Designing a nanobody against a bacterial PIN family toxin

The target is a putative PIN family toxin from a bacterial toxin-antitoxin system, possibly one domain of a larger protein. The site is a mostly helical surface with adjoining loops and a short stretch of strand.

Target sequence: MKIVLDTNVLISSFLGTGNPRKIIDLWKNGEITLCLSREILQEYFKVLQRLSLTGEKELEEIAQLFATGYHTLFVNQPKNIKINLKNQEDIKLFECAFELKADLIVSGDKSVLNVREYFAIKVLSPTQFIDLYQKKLK

Starting nanobody: QVQLQESGGGLVQAGGSLRLSCVASGRTEGEFTDVWFRQAPGKERKFVAAIGLFFTIEAESVKGRFTISRDNAKNTVHLQMNSLKPEDTAVYYCHSTDYDLGPGYWGKGTQVTVSS

Co-folded model of the target and the binder:
Amino acid sequence: MKIVLDTNVLISSFLGTGNPRKIIDLWKNGEITLCLSREILQEYFKVLQRLSLTGEKELEEIAQLFATGYHTLFVNQPKNIKINLKNQEDIKLFECAFELKADLIVSGDKSVLNVREYFAIKVLSPTQFIDLYQKKLK
Amino acid sequence: QVQLQESGGGLVQAGGSLRLSCVASGRTEGEFTDVWFRQAPGKERKFVAAIGLFFTIEAESVKGRFTISRDNAKNTVHLQMNSLKPEDTAVYYCHSTDYDLGPGYWGKGTQVTVSS
């Protein structure tokens, strides 16, 4: 299963043990593949660098997994797409997902979630993703 | 094919300094993320520091003592190690990844031994 993960979900995974954290744990276990573009990956490392000041042990593990390309698909500069979004900074999620043919975009942001679907790519919240993933394990 | 060669290891007294270098050969243009790892005898390989185009991250255990840097003109990444402690004793490995080119590459390692 190939997903694009909004940076806000990555941030939330460090702040608690809820569904954002469960998604990161699935990736660490090799259960899902992250789709990244250069812009998304740079945003991830900026977040990880800021959070490294907090001394979180798990942050070191996550940083090295991203730094070594663990279980990821990558496109440097995906083709531009036409999509109507309130926040233009969120277009990169859809551009990455479309270029790499991701199955899902996972975001907690209402403006991203309101798209619901872009071609074959569904937009899910972290809770919706975990419910979907756990249902398939049955 | 990219090949990585570490150097600068050796024996040093506690409180001393070493500068490790990792030279990449066969590396074409691209955006590389370079990482130092270390492995003490009988332990798992552990993250030390990473550097990319717009970031550096050091492990908590080495912050303030170790500094990662990169000379792109020479395809070389460095690890400046100051205030060395016996617990820093390990084989130090460099790793380099270009996301555009597929899986990353490992060096063969360089031994660092810190005596009390």

Residues are numbered sequentially along each chain, not by an antibody scheme. Every structure and binding outcome here comes from computation rather than experiment. Each mutant is built on, and compared with, the best design so far, called the baseline.

What does Y99→L do in the nanobody's CDR3? The tyrosine lies against target L41, G69 and F74 and hydrogen bonds to the backbone of target F66.

Result: The mutant is expected to be a weaker binder. Its placement on the target is too uncertain to read contacts from, but leucine probably cannot replace the tyrosine's ring and hydroxyl.

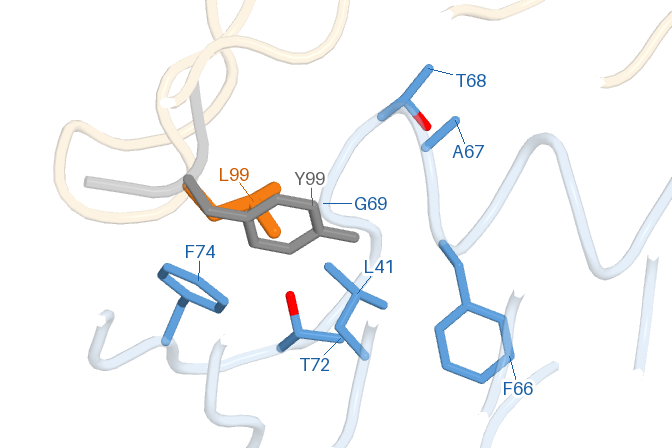
Y99→L near target L41, F66, G69 and F74, with the old side chain gray, the new one orange and target residues blue. Throughout, dashed lines are the polar contacts of just the one model drawn; the text counts only contacts that most of the models share.

How about F54→Y in CDR2, where the phenylalanine rests on target Q42?

Result: This too is expected to be a weaker binder. The model finds no reliable arrangement for the complex, so the cost of the hydroxyl goes unexplained.

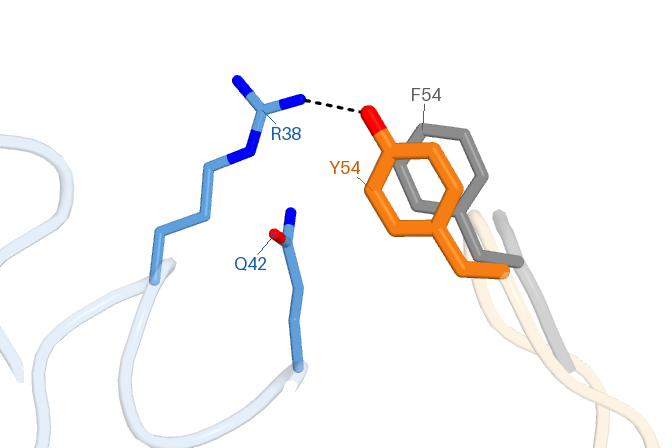
F54→Y beside target R38 and Q42.

What happens with G52→L? This CDR2 glycine has no consistent contact with the target.

Result: The mutant is expected to be a much stronger binder and becomes the baseline. Leucine meets target L41, Q42 and F45, likely filling an empty space over a hydrophobic patch. Binder T33 gains target F45 and binder F55 gains target K46 and Q49, while binder F54 leaves Q42.

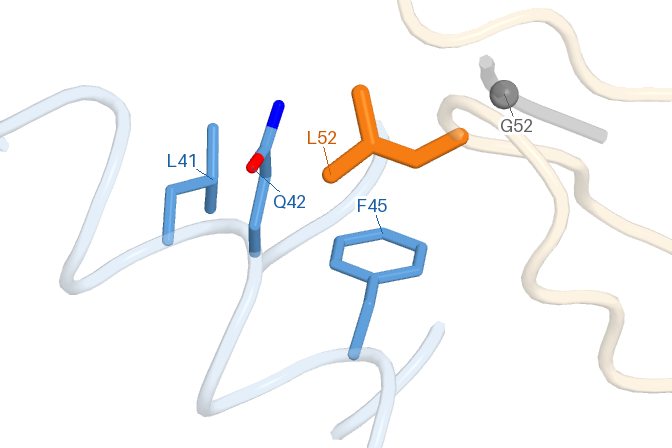
G52→L with target L41, Q42 and F45.

What about F54→V, now that the phenylalanine only grazes target Q49?

Result: Predicted binding is about the same, and the baseline stays. Valine also just grazes Q49, suggesting that this position contributes little in the current arrangement.

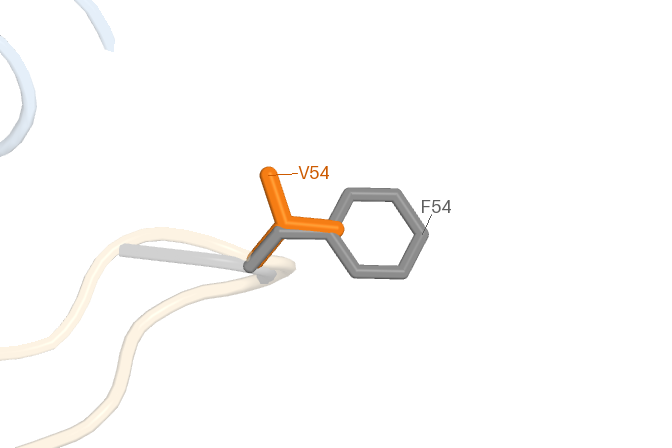
F54→V, with no target residue near enough to draw.

How does A50→N fare? This CDR2 alanine lightly brushes target F45 and A67.

Result: A much weaker binder is expected. Asparagine presses against A67, and binder T33 loses target F45. A larger, polar group may fit poorly between these nonpolar side chains.

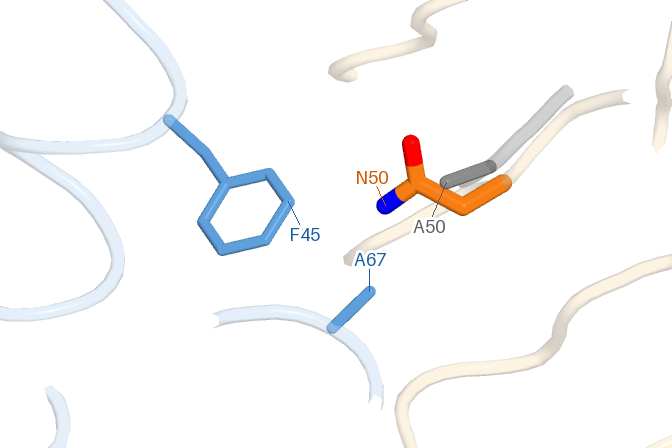
A50→N with target F45 and A67.

What comes of I57→Y in CDR2, where isoleucine contacts target F45, L48, Q49 and A63?

Result: No real change in binding is expected, so isoleucine stays. Tyrosine keeps L48 and A63, trades the others for target S52, L59 and E60, and hydrogen bonds to that glutamate's backbone. Binder K63 loses its hydrogen bond to the target S52 backbone, so gains and losses may cancel.

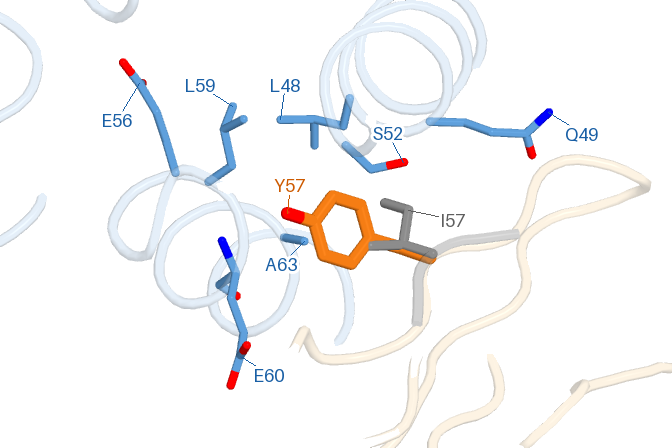
I57→Y among target L48, Q49, S52, L59, E60 and A63.

What do F55→L and T56→R do together in CDR2? The phenylalanine touches target F45, K46 and Q49, and the threonine's backbone hydrogen bonds to Q49.

Result: The pair is expected to make a much weaker binder. Leucine misses K46, arginine holds no stable contact, and binder L52 slips off target L41. The loop seems to sit differently, though either mutation could be responsible.

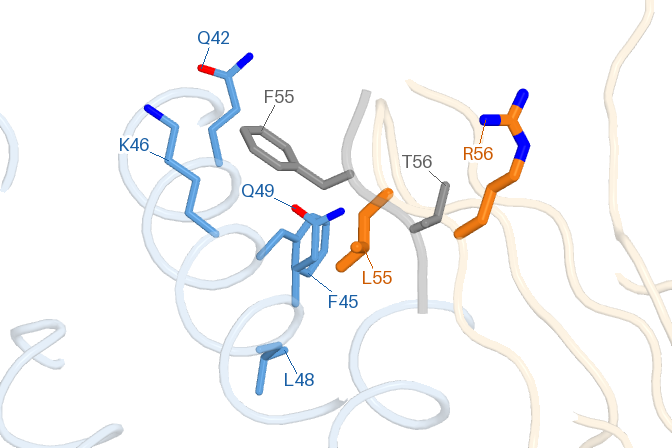
F55→L and T56→R near target F45, K46 and Q49.

How about T33→N with A59→S? The CDR1 threonine sits on target F45 and A67, and the CDR2 alanine on target E60.

Result: This mutant is expected to be a much weaker binder. Asparagine hydrogen bonds to the backbone of target F66 and A67 but gives up F45, while serine scarcely reaches E60. Binder L52 also loses target L41 and Q42. The lost packing may outweigh the new bonds, but the two mutations cannot be separated.

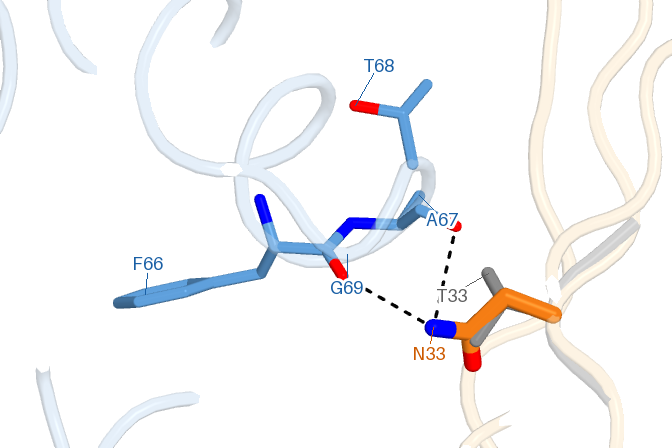
T33→N near target F66 and A67, with the old binder overlaid on the new pose.

What does T97→V change in CDR3? The threonine contacts target T68 and hydrogen bonds to the backbone of target A67.

Result: Despite the similar shape, a much weaker binder is expected. Valine still touches T68, though binder H95 no longer does. With the hydroxyl gone, the A67 backbone loses its partner, a plausible cause.

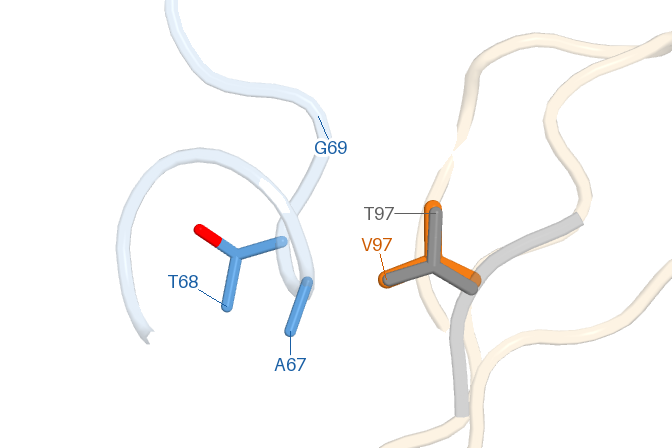
T97→V beside target A67 and T68.

What happens with E31→I in CDR1, where glutamate lies against target R38 and forms a salt bridge with it?

Result: The mutant is expected to be a stronger binder and is the new baseline. Isoleucine keeps R38 and adds target F74, while binder L53 takes over target Q42 from L52. Nonpolar packing seems worth more here than the salt bridge.

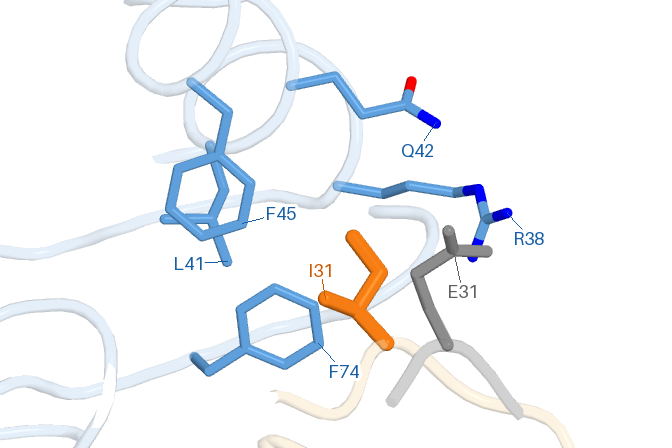
E31→I with target R38 and F74.

How does F55→Y fare? In this baseline, the phenylalanine rests on target F45.

Result: A stronger binder is expected, and tyrosine is carried forward. It contacts both F45 and target K46. The longer side chain may cover the helix better, with a hydroxyl suited to its polar surroundings.

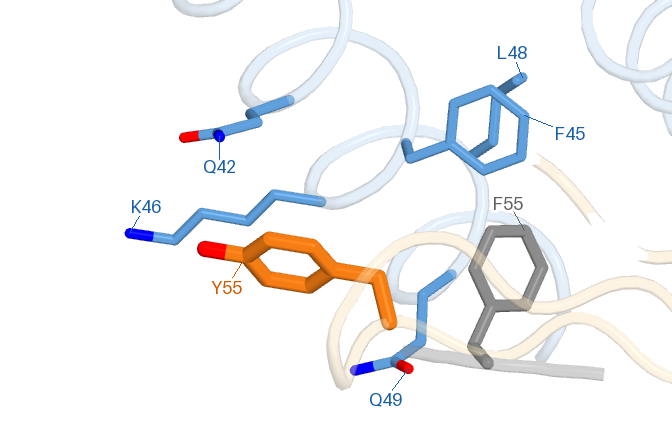
F55→Y near target F45, K46 and Q49.

What about L53→D in CDR2, where leucine leans on target Q42?

Result: The mutant is expected to bind about as well as the baseline, which stays. Aspartate hydrogen bonds to Q42, apparently an even trade for the packing.

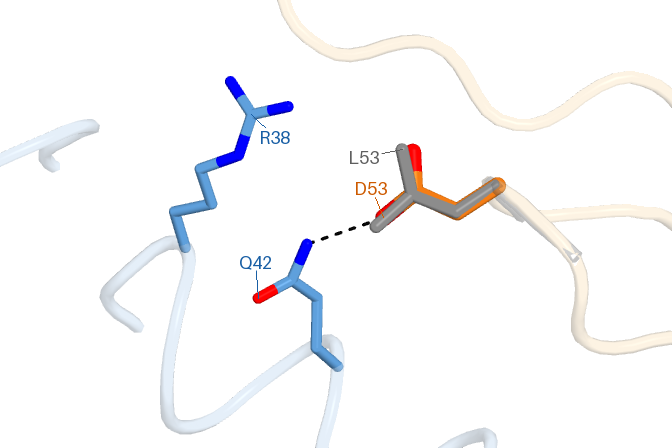
L53→D beside target R38 and Q42.

What follows from L52→M with Y99→E? The leucine touches target L41 and F45, while the tyrosine contacts target L41, G69 and F74 and bonds to the F66 backbone.

Result: Together they are expected to give a much weaker binder. Methionine keeps the leucine's contacts and adds target Q42, but glutamate only skims target F74 and N76. Binder I31 and D100 both lose F74. Losing the tyrosine is the likelier cause, although methionine is not tested alone.

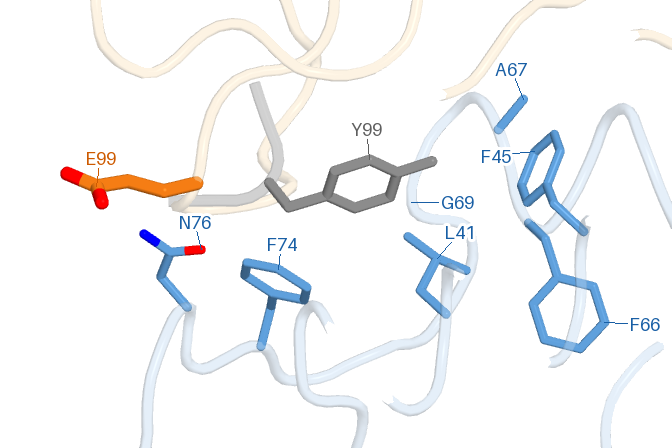
Y99→E near target L41, F66, F74 and N76.

How do T97→Y and D100→R combine in CDR3? The threonine touches target T68 and bonds to the A67 backbone, and the aspartate lies against target F74.

Result: Expected binding is essentially unchanged, and neither mutation is kept. Tyrosine contacts target T68 and G69, while arginine hardly meets F74. Binder T33 now supplies a hydrogen bond to the A67 backbone, which may explain why losing the threonine is tolerated this time.

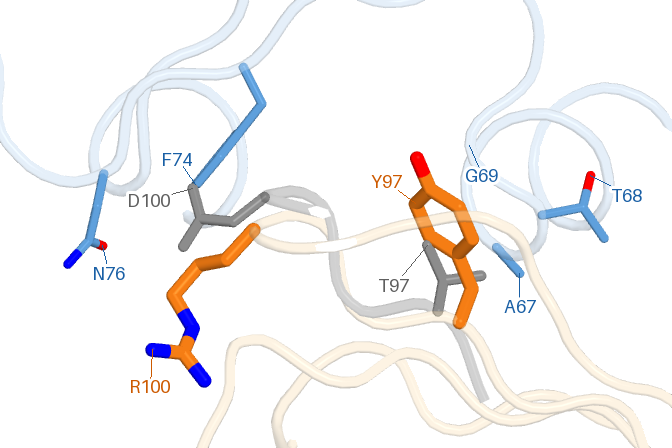
T97→Y and D100→R near target A67, T68, G69 and F74.

What do I31→F and F54→E do? The isoleucine contacts target R38 and F74, while the phenylalanine at 54 just brushes target Q49.

Result: This mutant is expected to be a stronger binder, and both mutations enter the baseline. The new ring spans target R38, L41, Q42 and F74, while glutamate remains barely in reach of Q49. The wider packing is a plausible explanation, but neither mutation is tested alone.

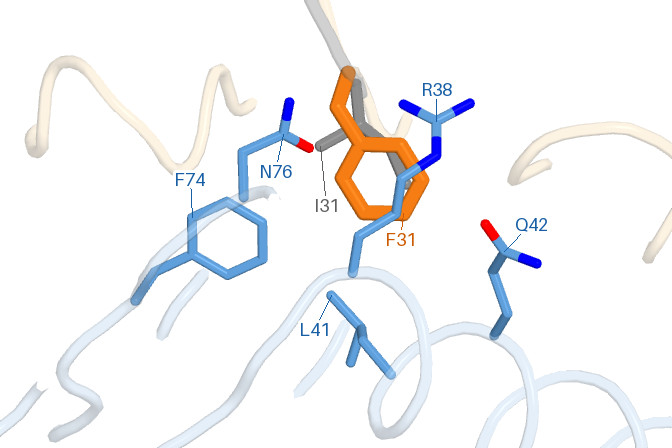
I31→F among target R38, L41, Q42 and F74.

What happens with E54→T, given the glutamate's glancing contact with target Q49?

Result: Binding is predicted to be much the same, so glutamate stays. Threonine makes the same faint contact, suggesting that the charge is unimportant.

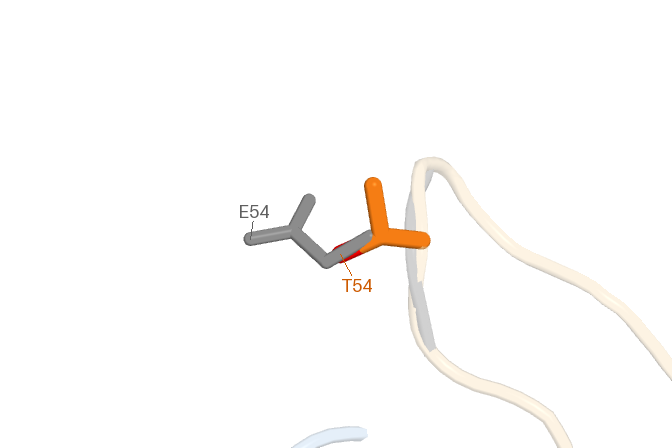
E54→T, with no target residue close enough to show.

How about A59→K with Y99→V? The alanine touches target E60, and the tyrosine still contacts target L41, G69, F74 and the F66 backbone.

Result: A much weaker binder is expected, and the baseline stands. Lysine touches E60 without forming a salt bridge, and valine only grazes F74. Binder F31 loses target L41, Q42 and F74, hinting that the tyrosine helps seat it, though the lysine may share the blame.

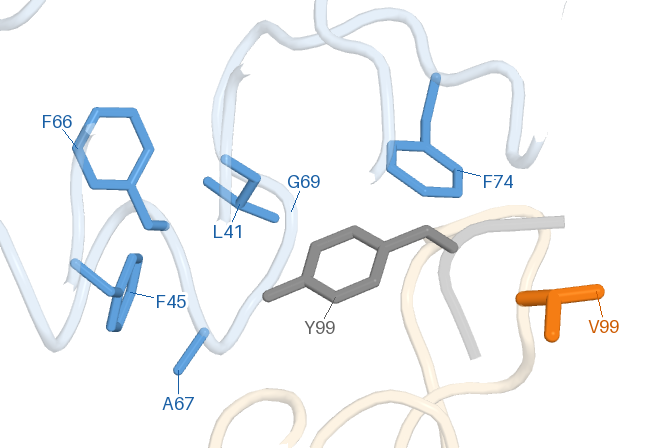
Y99→V near target L41, F66, G69 and F74.

The best design overall is the mutant made with I31→F and F54→E. Relative to the start it carries E31→F, G52→L, F54→E and F55→Y. It is expected to be a much stronger binder than the start, and its interface is modelled with confidence.

Final nanobody: QVQLQESGGGLVQAGGSLRLSCVASGRTEGFFTDVWFRQAPGKERKFVAAILLEYTIEAESVKGRFTISRDNAKNTVHLQMNSLKPEDTAVYYCHSTDYDLGPGYWGKGTQVTVSS

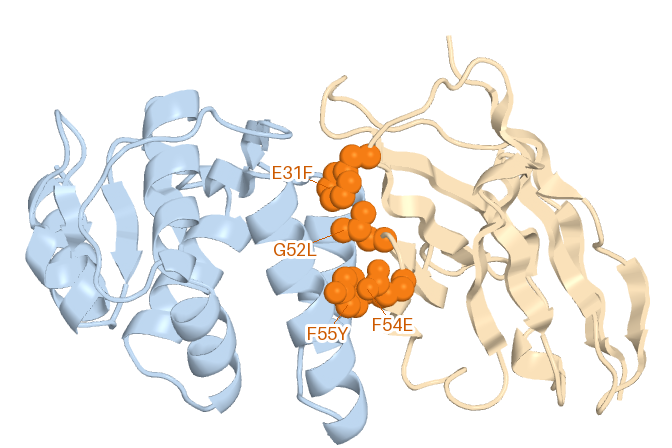
The final complex, with the target pale blue, the binder pale orange and side chains that differ from the start as orange spheres.

For this target, the predictions favor covering the hydrophobic surface of L41, F45 and F74. On the binder, that means leucine at 52, a large nonpolar residue at 31, and tyrosine at 55 over target F45 and K46. They also favor keeping binder Y99, which combines packing with a hydrogen bond to the target F66 backbone; every mutant lacking it is expected to be a weaker binder.

Around target A67, the predictions favor a small alanine at binder position 50 and a hydrogen bond to the target backbone, supplied by binder T97. Binder T33, T56 and A59 are best left alone, though they were only changed in pairs. Binder positions 53 and 57 tolerate the alternatives tried, as does 54 once L52 is present. The changes to avoid are asparagine at 50, valine at 97, and trading hydrophobic packing at the center of the site for polar contacts.